Interviewer: A histidine with arginines for neighbours marks the site on our target, a histidine phosphatase family protein from Poribacteria bacterium.

The target is: MVFTFHACFRYELISFTWRKSTTMELYLIRHGQSTNNEGTRPRVADPPLTDIGVEQARWVGESLKDEGITRLYASPMLRTLQTARMISDSINLPPHIFVGLHEWGGIWEARGDGTAVQLPGLNRAGMREVCSDVVLSEDVTDQGWWFHEGFAGDIEGMAELSHENGLAFIAHLMEHHGDTEERVAAVSHGGSGGSLISAFFGLPPDVGYSRFTHNNTGVSKLSFTSERKQLLCLNRISHLPPEAITS

The starting nanobody is: EVQLQASGGGFVQPGGSLRLSCAASGSFFSLFGMGWFRQAPGKEREFVSAIRPGGGGESYYADSVKGRFTISRDNSKNTVYLQMNSLRAEDTATYYCAPLNGDGDALLLGYWGQGTQVTVSS

How should we read the comparisons?

Designer: Structures and outcomes are all computed, not measured. Numbering is sequential along each chain. Mutations are in the binder, and the residues they contact are the target's.

Interviewer: Do arginine 52 to tyrosine and leucine 100 to tryptophan improve on the starting sequence?

Designer: No, predicted binding declines. Arg52 in CDR2 and Leu100 in CDR3 only graze Thr213 and Tyr209, respectively. The rings may not fit, but the variant has no reliable placement to show this.

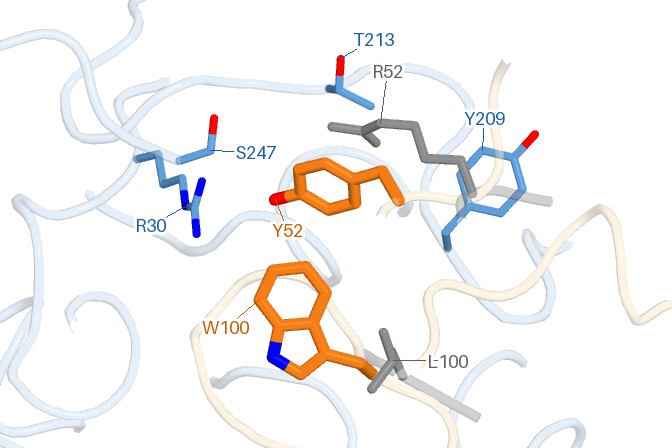
Arginine 52 to tyrosine and leucine 100 to tryptophan near Thr213 and Tyr209, with old side chains gray, new ones orange and target residues blue. Dashes in these pictures mark polar contacts in a single prediction; the text goes by what most predictions agree on, which may be fewer bonds.

Interviewer: Your verdict on leucine 100 to tyrosine with leucine 109 to proline?

Designer: Predicted to be detrimental. Leu109 rests against Trp108, and proline might distort that stretch of CDR3, although the new arrangement is uncertain.

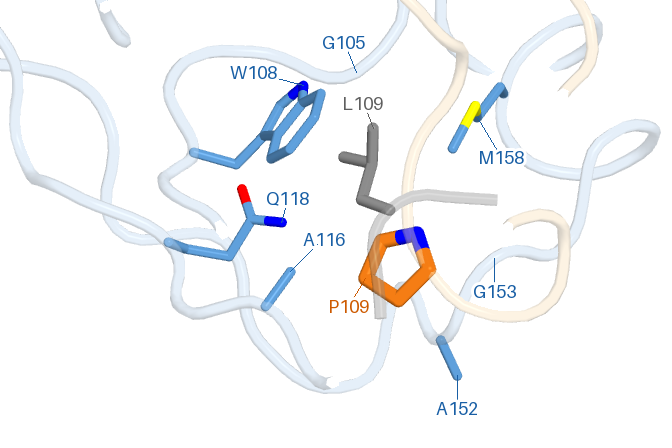
Leucine 109 to proline near target Trp108.

Interviewer: Better or worse after serine 27 to arginine and leucine 31 to isoleucine?

Designer: Neither, binding is expected to be similar. These CDR1 positions start with little contact. Arg27 gains a salt bridge to Asp206, and Ile31 meets Trp104, Asp206 and Ser210, without evident benefit. The parent sequence stays.

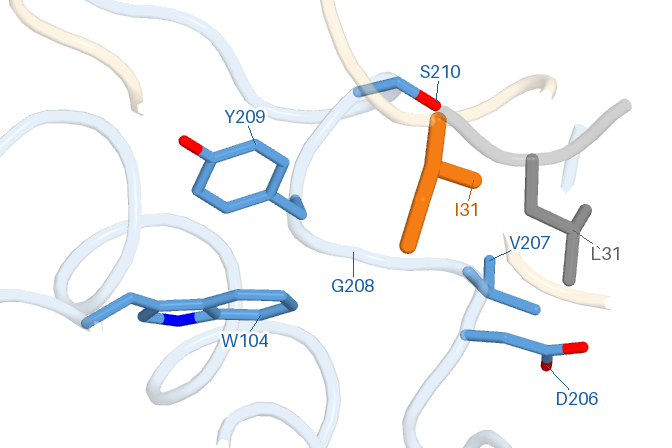
Leucine 31 to isoleucine near target Trp104, Asp206 and Ser210.

Interviewer: Do aspartate 103 to arginine and leucine 109 to isoleucine improve binding?

Designer: No, predicted binding falls sharply. Binder Asp103 forms salt bridges with Arg30 and Arg79 and a hydrogen bond with His31. The variant cannot be placed confidently, plausibly because that pocket repels another arginine.

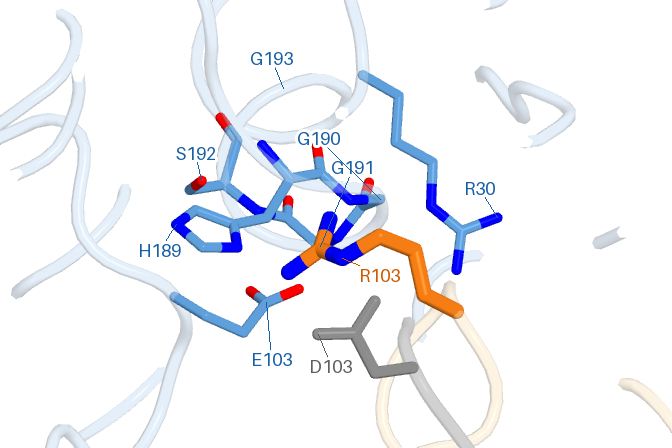
Aspartate 103 to arginine, overlaid on the parent pose, near target Arg30 and His189.

Interviewer: Verdict on phenylalanine 28 to arginine, leucine 108 to asparagine and glycine 110 to lysine?

Designer: Strongly beneficial in the prediction, so this becomes the parent sequence. Arg28 pairs with the negative Asp206, where phenylalanine has no lasting contact. Position 108 trades packing against Gly153 and Ile155 for Trp108, Ala152 and a backbone hydrogen bond with Gly153. Lys110 also lies against Ala152. Any of these could contribute.

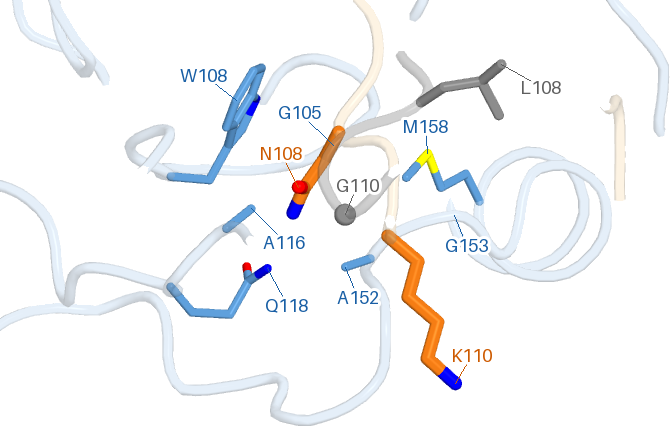
Leucine 108 to asparagine and glycine 110 to lysine near target Trp108, Ala152 and Gly153, with the old binder overlaid on the new pose.

Interviewer: Better or worse with serine 27 to asparagine and asparagine 101 to tyrosine?

Designer: Far worse, as modelled. Asn101 sits against target Glu103, where a ring may be too bulky, but no dependable structure supports that inference.

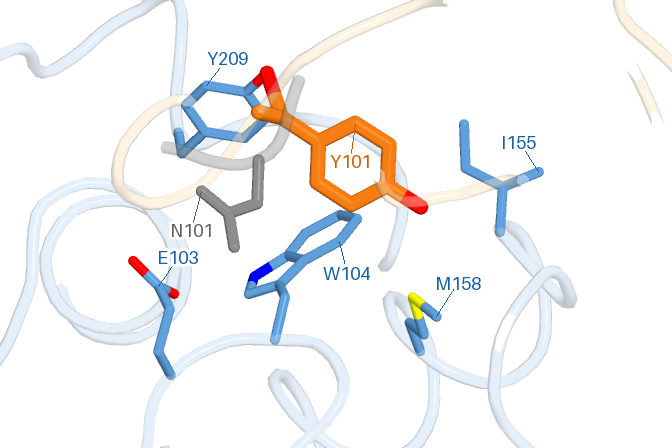
Asparagine 101 to tyrosine near target Glu103 and Trp104.

Interviewer: Do arginine 52 to lysine, glycine 102 to arginine and asparagine 108 to proline help?

Designer: No, computed binding weakens. Lys52 keeps the hydrogen bond to Ser247, and Pro108 the one to Gly153. Arg102 adds contact with Gly190, Gly191 and Tyr209, but its charge may be unwelcome near target Arg30.

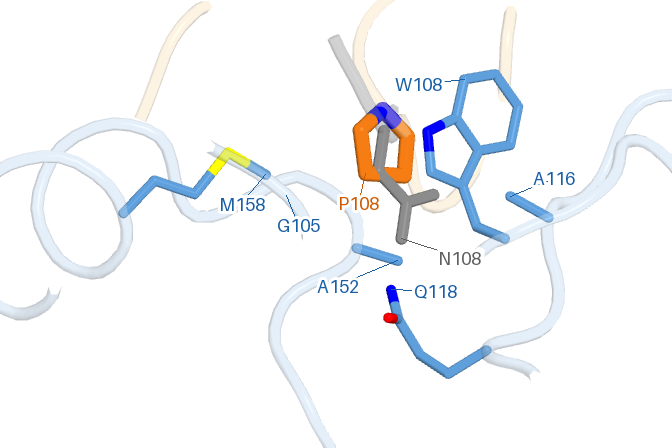
Asparagine 108 to proline near target Trp108, Ala152 and Met158.

Interviewer: Your verdict on glycine 54 to aspartate and alanine 106 to isoleucine?

Designer: Predicted beneficial, and both carry forward. Ile106 keeps alanine's contact with Trp108, adds a backbone hydrogen bond to it and reaches Arg43. The larger side chain may fill that space better, while Asp54 only brushes Ser210.

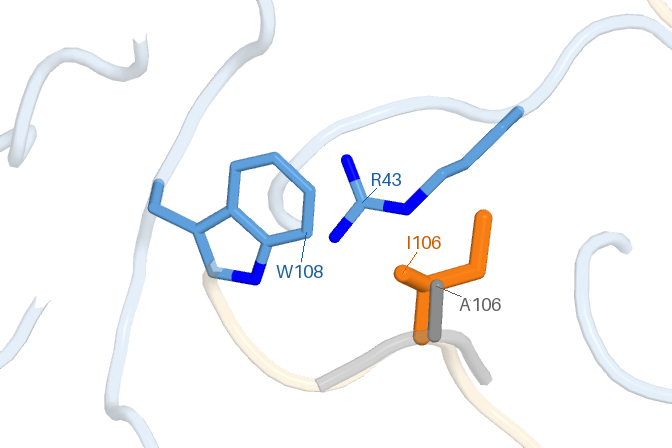
Alanine 106 to isoleucine near target Arg43 and Trp108.

Interviewer: Better or worse after serine 30 to leucine, proline 53 to histidine and asparagine 108 to glutamate?

Designer: Much worse, by prediction. Leu30 hardly reaches Ser210, position 53 shifts from Tyr209 to Ser210, and Glu108 keeps asparagine's partners while adding Phe151. Placing a charge among aromatic rings may be costly, and binder Val2 also loses Gly153.

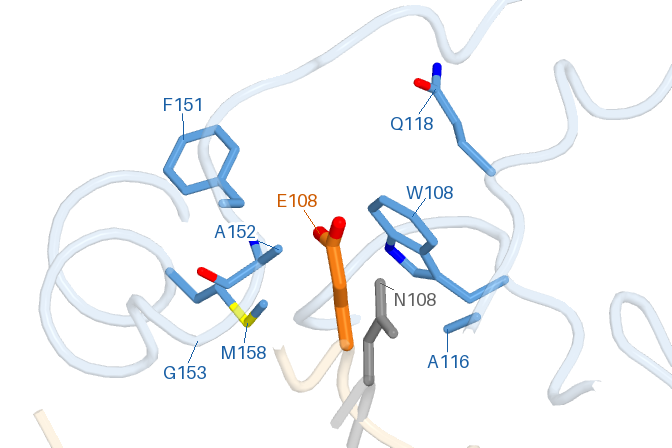
Asparagine 108 to glutamate near target Trp108 and Phe151.

Interviewer: Does binding improve with leucine 100 to methionine, asparagine 101 to aspartate and glycine 104 to arginine?

Designer: No, it is predicted to drop steeply. Met100 still skims Tyr209, and Arg104 gains hydrogen bonds to the Asn37 and Ser247 backbones. However, Asp101 loses asparagine's hydrogen bond to the Trp104 backbone and probably repels target Glu103.

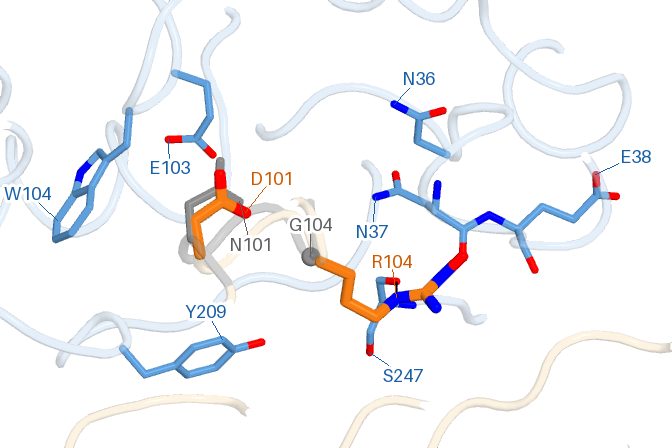
Asparagine 101 to aspartate and glycine 104 to arginine near target Glu103 and Asn37.

Interviewer: Verdict on arginine 28 to alanine, glycine 102 to histidine and aspartate 105 to tyrosine?

Designer: Severely detrimental, as computed, with no trustworthy pose. The parent's Asp105 hydrogen-bonds to Asn36 and forms a salt bridge with Arg43. Tyrosine cannot supply that charge, which may be part of the cost.

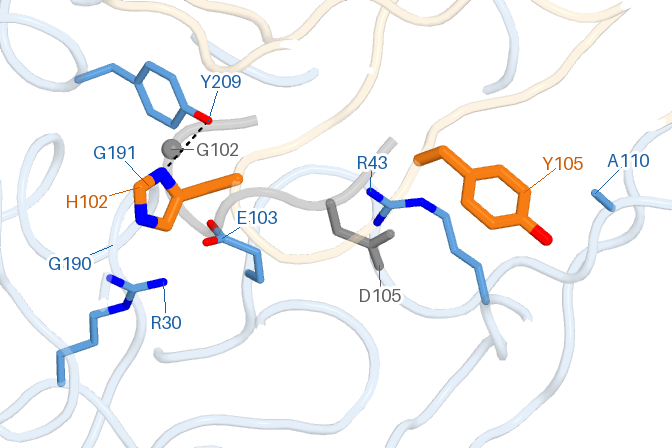
Glycine 102 to histidine and aspartate 105 to tyrosine near target Gly190 and Arg43.

Interviewer: Better or worse after glycine 102 to tyrosine, aspartate 103 to glutamate and asparagine 108 to glycine?

Designer: Better, the prediction says, making this the parent sequence. Tyr102 settles against Gly190 and Tyr209, which glycine scarcely reaches. Binder Glu103 keeps the Arg30 salt bridge and His31 hydrogen bond, but merely touches Arg79. Gly108 gives up the bond to Gly153. The new packing may outweigh those losses.

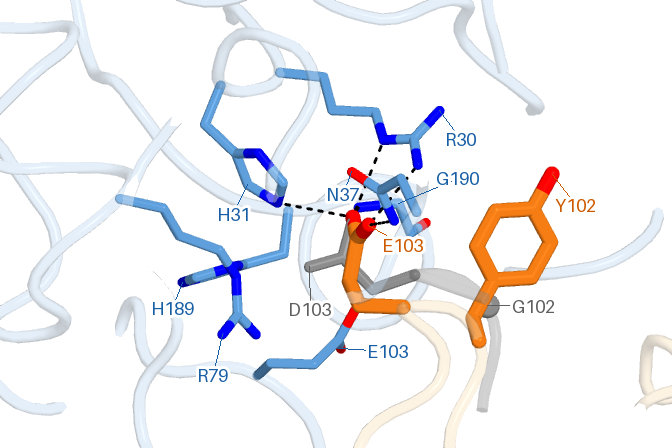
Aspartate 103 to glutamate and glycine 102 to tyrosine near target Arg30, His31 and Gly190.

Interviewer: Do glycine 26 to arginine, aspartate 54 to leucine and glutamate 103 to aspartate improve on that?

Designer: No, modelled binding declines. Arg26 turns a faint contact with Glu156 into a salt bridge, Leu54 reaches Ser210, and Asp103 regains its Arg79 bridge. These contacts don't explain the result.

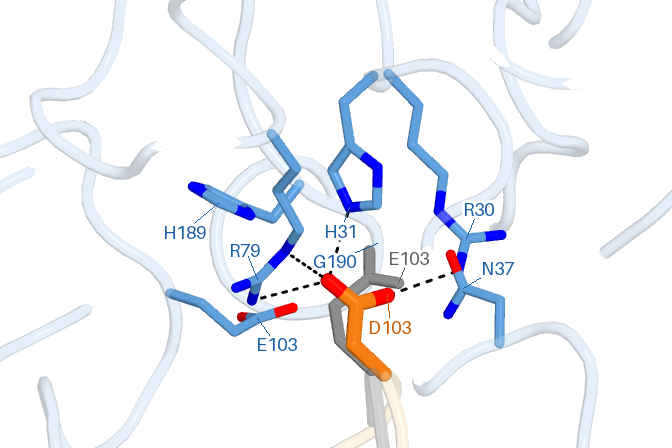
Glutamate 103 to aspartate near target Arg30, His31 and Arg79.

Interviewer: Your verdict on serine 27 to aspartate, proline 99 to tyrosine and isoleucine 106 to leucine?

Designer: This step is predicted to be detrimental. Asp27 loses a glancing contact with Glu156, and Leu106 meets Ala110 as isoleucine does. Tyr99 abandons proline's hydrophobic contact with Ile155, a possible cause.

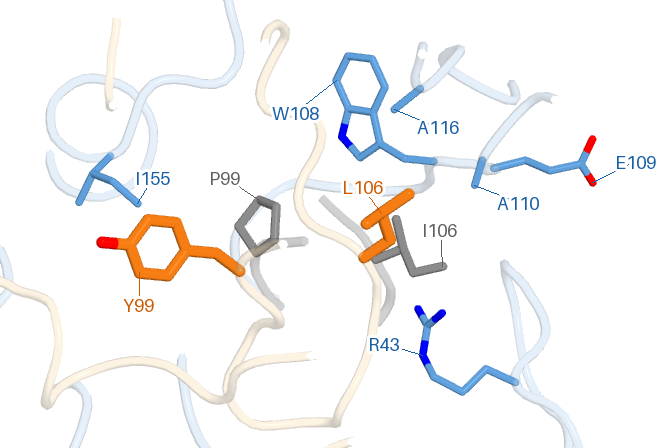
Isoleucine 106 to leucine and proline 99 to tyrosine near target Ala110 and Ile155.

Interviewer: Better or worse with arginine 28 to tryptophan, tyrosine 102 to phenylalanine and glycine 104 to aspartate?

Designer: Expected to be far worse. This removes a positive charge near Glu156 and Glu160, the hydroxyl of binder Tyr102, and a flexible glycine near Asn36 and Arg43. Without a credible pose, the cause stays open.

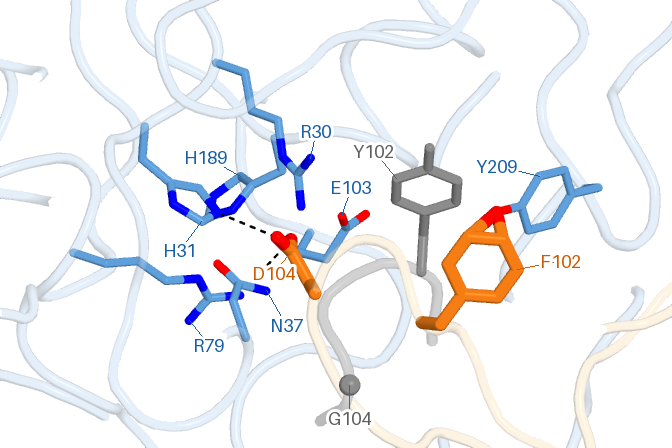
Glycine 104 to aspartate and tyrosine 102 to phenylalanine near target Asn37 and Tyr209.

Interviewer: Do phenylalanine 32, arginine 52 and tyrosine 102, each changed to leucine, help?

Designer: No, predicted binding weakens. Leu32 retains Ile155, but Leu52 loses the hydrogen bond to Ser247, and Leu102 keeps Tyr209 while losing Gly190. The shorter side chains may lack reach.

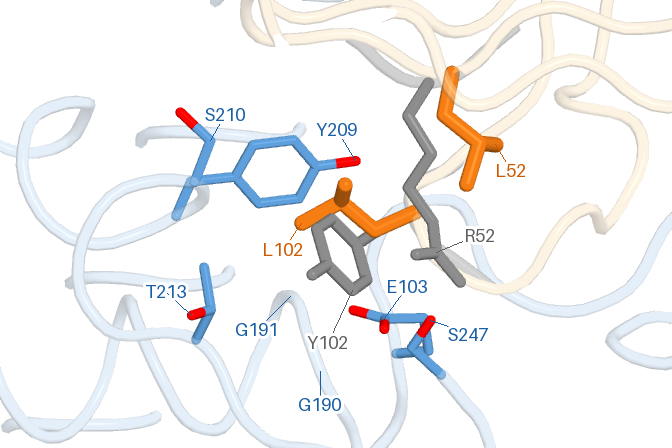
Tyrosine 102 to leucine and arginine 52 to leucine near target Tyr209 and Ser247.

Interviewer: Verdict on arginine 28 to threonine and tyrosine 102 to glutamate?

Designer: Detrimental, as modelled. Thr28 meets Val207 instead of brushing Glu156 and Glu160. Glu102 keeps tyrosine's partners and adds Gly191 and hydrogen bonds to Ser210, which perhaps fail to repay the cost of burying a charge.

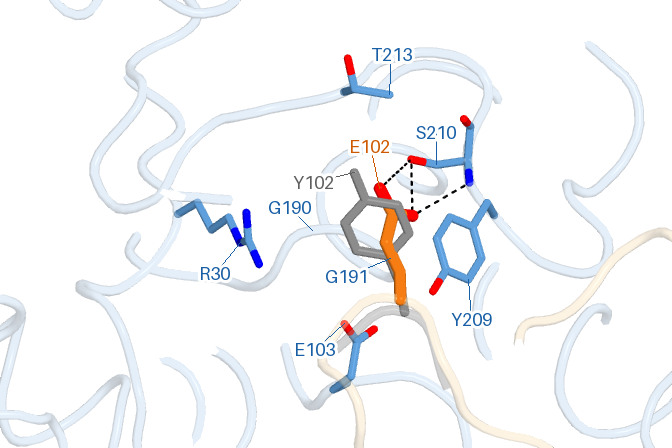
Tyrosine 102 to glutamate near target Gly190, Tyr209 and Ser210.

Interviewer: Which design comes out best?

Designer: The one carrying Arg28, Asp54, Tyr102, Glu103, Ile106, Gly108 and Lys110. It has a confidently modelled interface and is predicted to bind far better than the start.

Its sequence is: EVQLQASGGGFVQPGGSLRLSCAASGSRFSLFGMGWFRQAPGKEREFVSAIRPDGGGESYYADSVKGRFTISRDNSKNTVYLQMNSLRAEDTATYYCAPLNYEGDILGLKYWGQGTQVTVSS

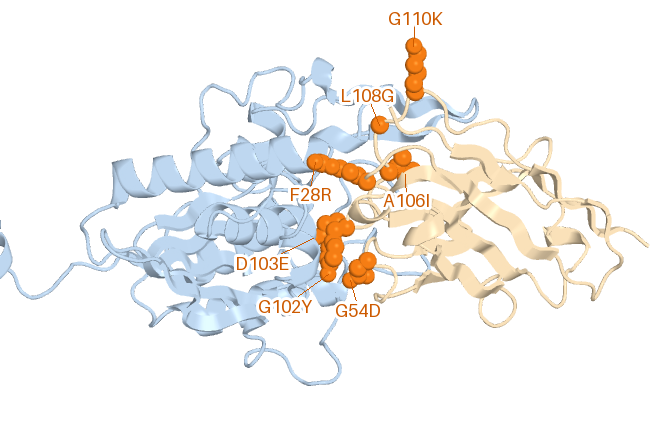
The final complex, with the target pale blue, the binder pale orange and mutated side chains as orange spheres.

Interviewer: So what does this target want from a binder?

Designer: The predictions favor an acid at binder position 103, facing target Arg30, His31 and Arg79. Around it, they favor neutral Asn101 beside target Glu103, aromatic Tyr102 against Gly190 and Tyr209, small Gly104, and acidic Asp105 near the target's arginines. Binder Val2, Phe32, Pro99 and Leu107 give hydrophobic cover to target Ile155, while binder Ile106 meets Ala110.

They disfavor arginine at 102 or 103, acid at 101 or 108, rings at 99 through 101, and replacing binder Arg28 or Arg52. Every step combines mutations, so each of these preferences remains an inference.